Side-chain swaps in a nanobody against an S24 family peptidase

The target was an S24 family peptidase from Fructilactobacillus sanfranciscensis, possibly just one domain of it.

Target sequence: MNKQKQLIDKLVVKNGNYFVLSCIDNSMEPTIANGSQVVVHEQPDAENGQIAVVLFEDENTATLKRIKKTKTGVILTSDNSEYEPIILNKDKRGHILGIVKMEMKRF

Starting nanobody, numbered straight along the chain: EVQLVESGGGLVQAGGSLGLSCSASGLINLLIFMGWYRQAPGKQREFVARILRSGRINYADTVKGRFTISRDNAKNTVYLQMNSLKPEDTAVYYCSSLYSTGTSYWGQGTLVTVSS

Modelled complex:
């Protein structure tokens, strides 16, 4: 039994503000591998440079993005350079579900 | 297998109220959020409200102050209380969810019609 998984299970059970999410795309590669699981702290905000779980208002599918706060709004970037930045504004709205605290890779 | 079942849709006059419910089954310990989207004829589907497993709630700006989402964890059911309804609220309302597997689910939809 994986020692890391045991510790994460205890954290999730002990504190309802944490959840595990499987990463189903490659937008944050090489930082977060497609197919990895991440431990997320559920919170409404993220600071510059943090990786957040974001849910766009026109979708129910979560994505992982790196946060850049500006005076006029929030820019979502992907560590995979093949993906374009996304600007959150009145025309493209989204909600931060939480921030990534840990990655568990599968081999 | 995950299933989401909505109920409570119907016809109501403008200014009236209506309550919707959505029950979830399957893999309930992996649930991250449940919520509501709606789609009016000829329009794109839009977010209405969601409640996360922590209890944190998000609302679309268009429904804040008029709609209230709540949850009964014992029944794995979320409710949407819709007050001060307007003809613009007419839509098919869909229950939605996200699970820790990364998979999202939709219910079949329930029609809400608000007559002027």
């Amino acid at each position: 039994m994986n020692k890391q998984k045991q510790l994460i299970d205890k954290l999730v059970v002990k504190n309802g503000n944490y959840f595990v999410l499987s990463c189903i795309d490659n937008s944050m590669e090489p930082t977060i591998a497609n197919g990895s699981q991440v431990v997320v702290h559920e919170q409404p905000d993220a600071e510059n440079g943090q990786i957040a779980v974001v849910l766009f208002e026109d979708e129910n599918t979560a994505t992982l993005k790196r946060i850049k706060k500006t005076k006029t709004g929030v820019i979502l970037t992907s560590d995979n350079s093949e993906y374009e930045p996304i600007i959150l504004n009145k025309d493209k709205r989204g909600h931060i579900l939480g921030i990534v605290k840990m990655e568990m890779k599968r081999f | 297998e995950v299933q989401l079942v909505e109920s409570g849709g119907g016809l109501v006059q403008a200014g009236g109220s209506l309550g919707l419910s959505c029950s979830a089954s399957g893999l309930i310990n992996l649930l991250i959020f449940m919520g509501w989207y709606r789609q009016a004829p000829g329009k794109q589907r839009e977010f209405v409200a969601r409640i996360l497993r922590s209890g944190r709630i998000n609302y679309a700006d268009t429904v804040k102050g008029r709609f209230t989402i709540s949850r009964d964890n014992a029944k794995n059911t979320v409710y949407l209380q819709m007050n001060s309804l307007k003809p613009e609220d007419t839509a098919v309302y869909y229950c939605s969810s996200l699970y820790s597997t990364g998979t999202s689910y939709w219910g079949q939809g329930t029609l809400v019609t608000v007559s002027s």

All structures and effects on binding here were computed, and none was checked by experiment.

1. F33T was predicted to bind better than the starting sequence. In CDR1, the phenylalanine had rested against target L55, N60 and L97, whereas threonine only grazed L97. Elsewhere, binder R53 reached target F19 and binder L98 reached target A62, while some backbone hydrogen bonds changed. The smaller side chain may have let the neighboring loops settle more comfortably. This mutant became the parent sequence.

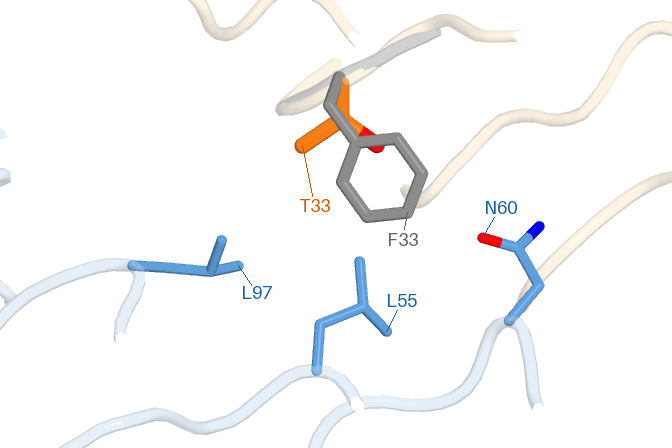
F33T beside target L55, N60 and L97, with the old side chain in gray, the new one in orange and target residues in blue. Dashes in these pictures mark polar contacts in a single prediction; the description keeps to bonds found in a majority of the models.

2. For L98F, the computed verdict was an equivalent binder. This CDR3 leucine had touched target A62, and the ring extended that contact to L21, L55 and L97. Binder S54 lost a backbone hydrogen bond to target E42. Covering more hydrophobic surface brought no net benefit, and leucine stayed.

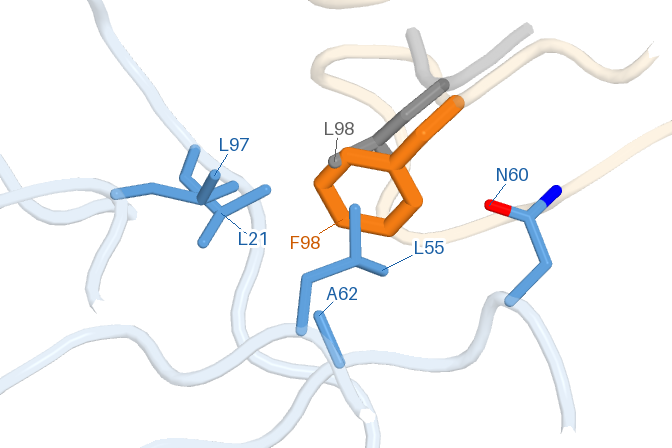
L98F with target L21, L55, N60, A62 and L97.

3. With S96K, predicted affinity declined sharply from the parent sequence. The CDR3 serine had only brushed target N60, while lysine lay against it and hydrogen-bonded to the target backbone at E59 and N60. However, binder Y37 and S97 lost contacts with N60, and binder N58 lost its hydrogen bond to target H95. Lysine's particular fit may have disturbed its neighbors, and it was dropped.

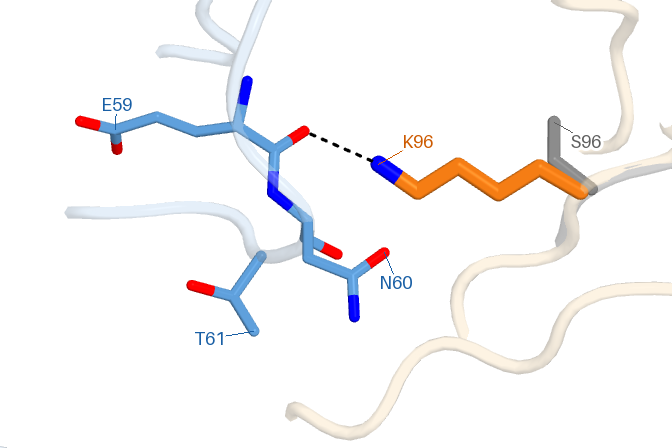
S96K with target E59, N60 and T61.

4. Modeled binding after S100I was on par with the parent sequence. In CDR3, both residues made a backbone-to-backbone hydrogen bond with target S22, although serine had a second bond to it. Binder L98 gained contacts, while binder F47 and R50 lost theirs with target H95. The shared backbone bond probably mattered more than the side chain, and serine was retained.

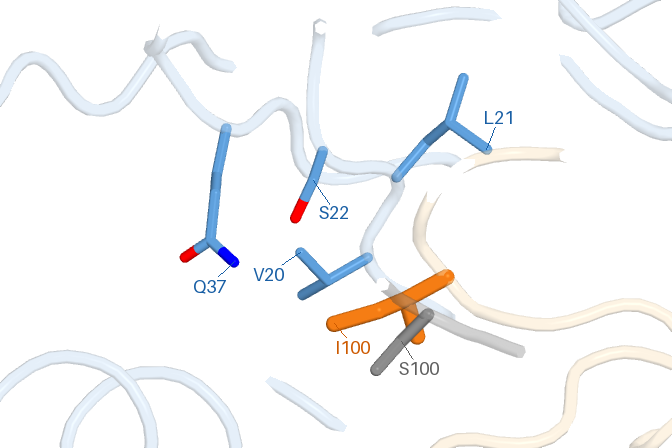
S100I with target V20, L21, S22 and Q37.

5. Y99A came out as an equivalent binder in the predictions. Tyrosine and alanine alike made only glancing contact with target L21, though binder R53 slipped off target F19 in the mutant. This CDR3 ring apparently contributed little to the interface. The parent sequence was unchanged.

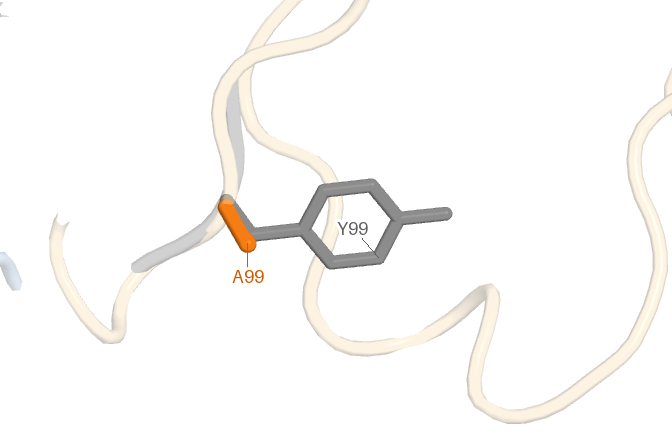
Y99A, with no target residue close enough to be drawn.

6. L52K showed no departure from the parent sequence in expected affinity. At this CDR2 position, lysine touched target E42 and L97 just as leucine had, plausibly through its hydrocarbon stem. No salt bridge to E42 appeared despite the opposite charges, and binder R56 merely traded hydrogen-bond partners. The swap was not kept.

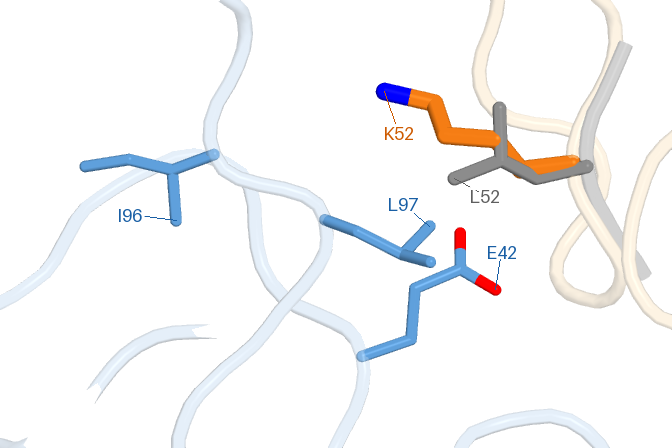
L52K with target E42, I96 and L97.

7. Binding after L98M was predicted to be worse than that of the parent sequence. Methionine touched target A62 as leucine had, and nothing else changed, so the contacts did not explain the decline. One possibility is that the flexible chain cost more to hold in place and, unlike phenylalanine, reached no extra surface. Leucine remained.

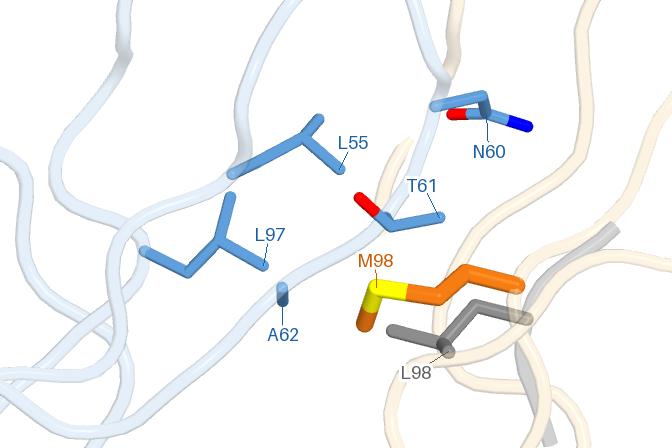
L98M with target L55, N60, T61, A62 and L97.

8. The modeled verdict on I32Y was a severely impaired binder. The CDR1 isoleucine had sat against target F19, and tyrosine kept that contact while adding L97. Binder R56 even gained a salt bridge to target E42, but binder F47, R50 and N58 all lost contacts with target H95. The larger ring may have nudged the nanobody out of its preferred position, and the swap was discarded.

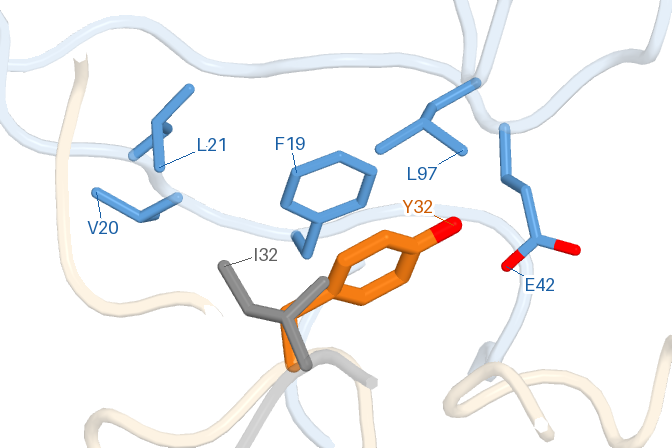
I32Y with target F19, V20, L21, E42 and L97.

9. R56A left predicted affinity about where it was. This CDR2 arginine had hydrogen-bonded to the target backbone at Q43 and I96 and leaned on Q43 and P44, while alanine just skimmed E42. Those interactions seemed dispensable, perhaps because water could satisfy the same polar groups. With nothing gained, arginine stayed.

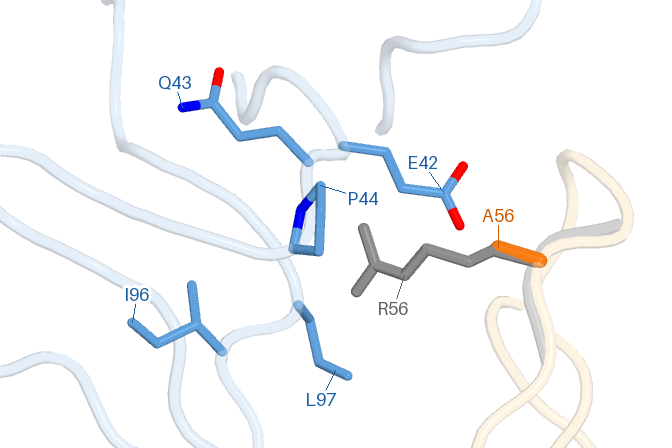
R56A with target E42, Q43, P44, I96 and L97.

10. Computed binding after R53N matched that of the parent sequence. The arginine, also in CDR2, had lain against target F19, whereas asparagine found no lasting partner. Binder S54 also lost its backbone hydrogen bond to target E42. Neither interaction looked essential, and the swap was not carried forward.

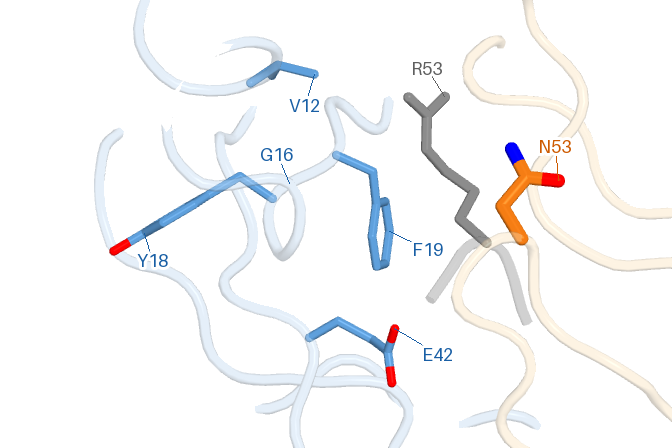
R53N with target V12, G16, Y18, F19 and E42.

11. S96R was judged an equivalent binder in the models. Where serine had brushed target N60, arginine reached L55 and hydrogen-bonded to the backbone of F56 and E59. Binder Y37 lost target N60, but binder G102 gained a backbone bond with target A62. Length and positive charge alone therefore could not explain the lysine result, and arginine's different contacts may have offset its costs. Serine was kept.

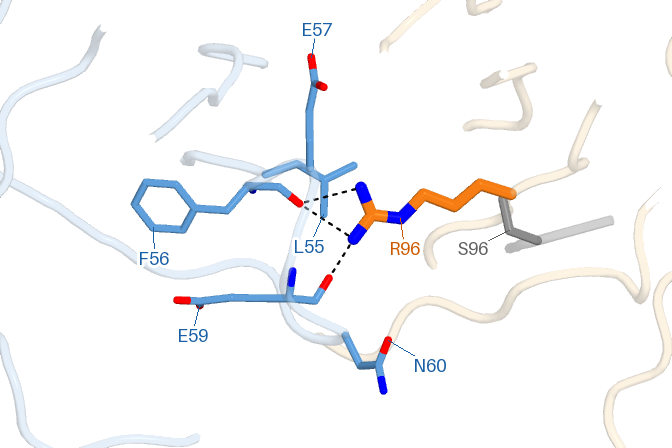
S96R with target L55, F56, E57, E59 and N60.

12. For S104T, estimated affinity held level with the parent sequence. Both CDR3 residues touched target N60 and hydrogen-bonded to its backbone. Binder S96 gained a hydrogen bond to N60 as binder S97 lost one. The extra methyl group seemed to be tolerated without helping, so the parent sequence stood.

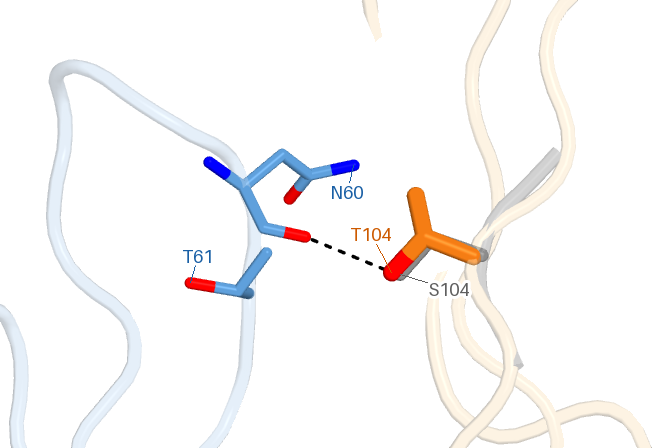
S104T with target N60 and T61.

13. S104A was predicted to bind better than the parent sequence. Alanine stayed against target N60 but gave up the hydrogen bond to its backbone. Binder S96 bonded to N60, and binder S54 gained a backbone bond with target G16 and contact with N17, while contacts with target H95 and L97 were lost. Removing the hydroxyl that serine and threonine shared may have allowed a better overall seating. F33T+S104A became the parent sequence.

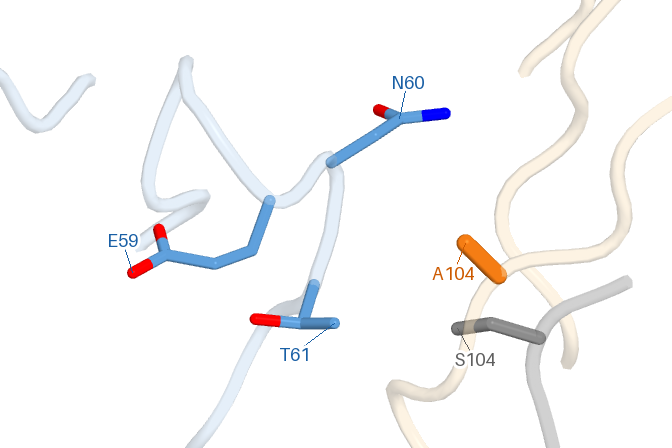
S104A with target E59, N60 and T61.

14. The computed verdict for G102N was a greatly impaired binder. This CDR3 glycine had made a backbone-to-backbone hydrogen bond with target A62. Asparagine preserved it and added bonds to target D25 and the I24 backbone, but binder S100 lost its backbone pairing with target S22, and binder S54 left target G16 and N17. The loop may have needed glycine's small size or backbone freedom, and glycine stayed.

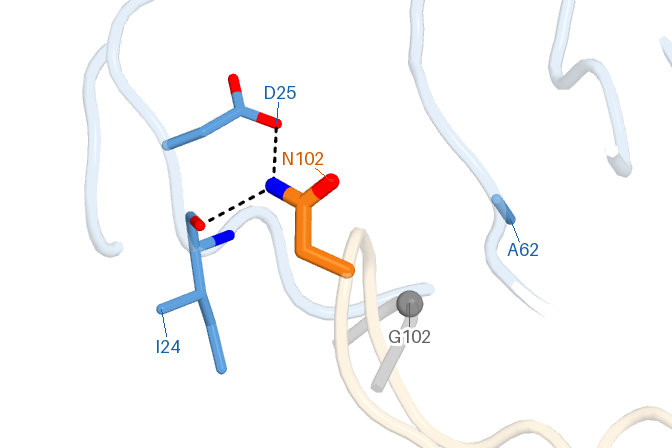
G102N with target I24, D25 and A62, the old binder laid onto the new pose.

15. L98F, now on the F33T+S104A background, brought a decline in predicted affinity. Leucine had touched target T61 and A62, while phenylalanine touched L21, L55 and A62. Contacts with target H95 returned, but binder S54 lost target G16 and N17, and binder T101 lost target I24. The previously neutral ring apparently suited the new seating less well, so it was left out.

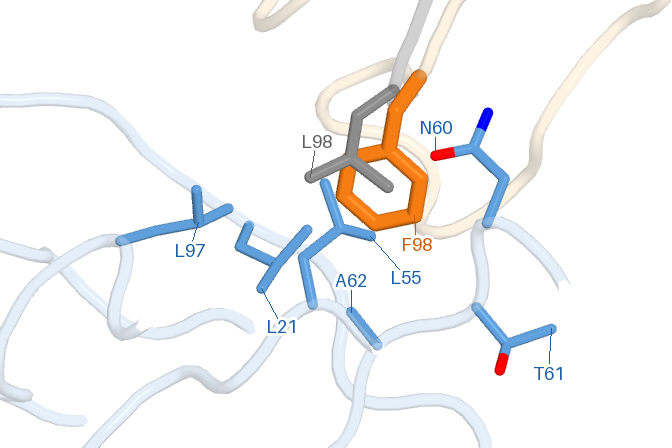
L98F with target L21, L55, N60, T61, A62 and L97.

16. Modeled binding after G102S was much worse than that of the parent sequence. Serine hydrogen-bonded to the target backbone at S22 and touched I24, but glycine's bond with A62 disappeared. Binder S54 also lost target N17, and binder L98 lost target T61. Together with the asparagine result, this suggested that even a small side chain upset the loop here. Glycine was retained.

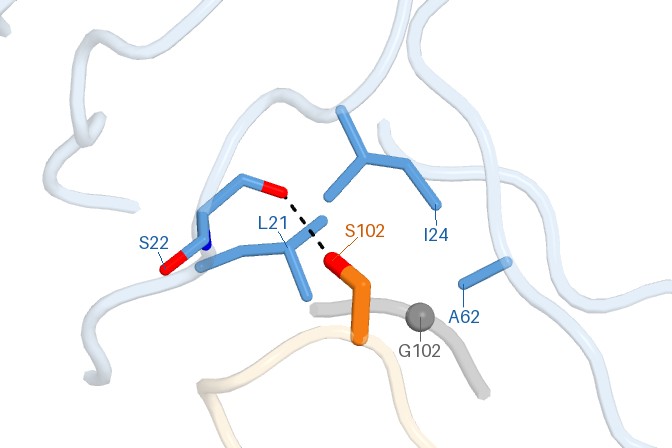
G102S with target L21, S22, I24 and A62.

17. T33D came out as a strongly impaired binder in the predictions. Threonine had lightly touched target N60, and aspartate lightly touched L55 and N60. Binder Y37 lost its contact and hydrogen bond with target E57, and binder S54 lost its bond with target G16. An unpaired negative charge was probably costly beside hydrophobic L55 and near the target's acidic E57 to E59 stretch. Threonine stayed.

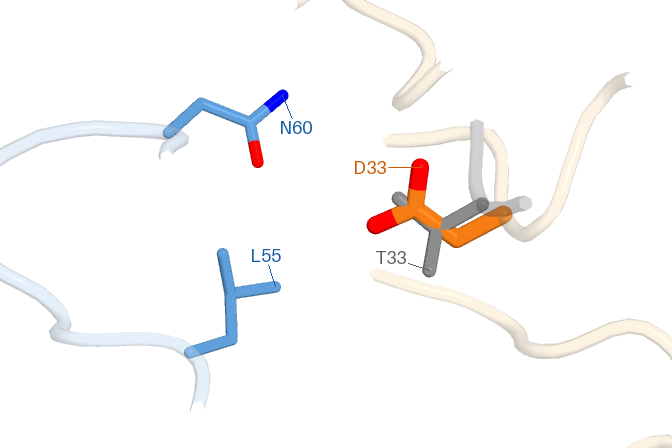
T33D with target L55 and N60.

18. With S54I, expected affinity fell below that of the parent sequence. Isoleucine still touched target N17 and E42, but lacked the CDR2 serine's hydrogen bond to E42 and its backbone pairing with G16. A branched hydrophobic group seemed a poor match for this polar spot, and the swap was rejected.

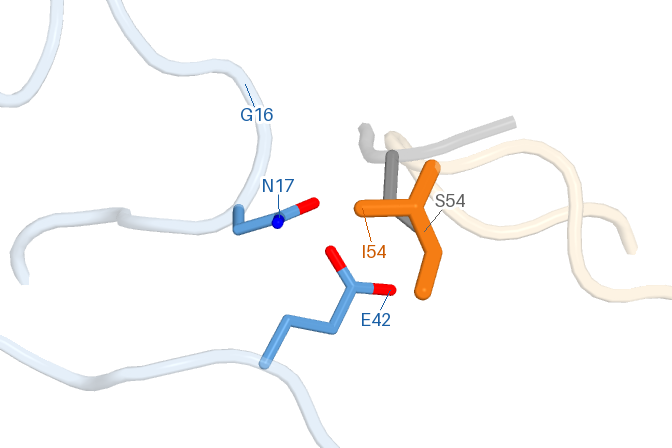
S54I with target G16, N17 and E42.

The best design overall was F33T+S104A. It was predicted to bind far better than the starting nanobody, and its interface was modeled with confidence.

Final sequence: EVQLVESGGGLVQAGGSLGLSCSASGLINLLITMGWYRQAPGKQREFVARILRSGRINYADTVKGRFTISRDNAKNTVYLQMNSLKPEDTAVYYCSSLYSTGTAYWGQGTLVTVSS

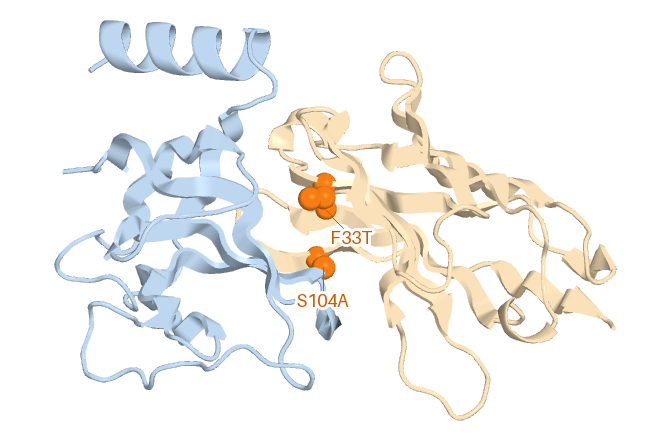
The whole final complex, with the target in pale blue, the binder in pale orange and the side chains that differ from the start as orange spheres.

For this target, the predictions favored small, uncharged side chains around target N60: threonine at binder position 33 and alanine at 104. Both gains came from trimming a side chain. In CDR3, binder S100 and G102 paired through their backbones with target S22 and A62. Position 100 tolerated isoleucine, but 102 strongly favored glycine. Moderately sized branched hydrophobes suited the nonpolar contacts, with binder I32 against target F19 and binder L98 against target T61 and A62. Binder position 54 favored a small polar serine facing target G16, N17 and E42. The framework residues Y37, F47 and W106 also contacted target E57 or N60, although they were never varied. Binder positions 52, 53, 56 and 99 each accepted a very different residue with little predicted effect.

The swaps to avoid, by these predictions, were tyrosine at binder position 32, aspartate or a return to phenylalanine at 33, isoleucine at 54, lysine at 96, methionine or phenylalanine at 98, and asparagine or serine at 102. Several of these added contacts of their own while others were lost elsewhere, so the models favored side chains that preserved the fit of the whole interface.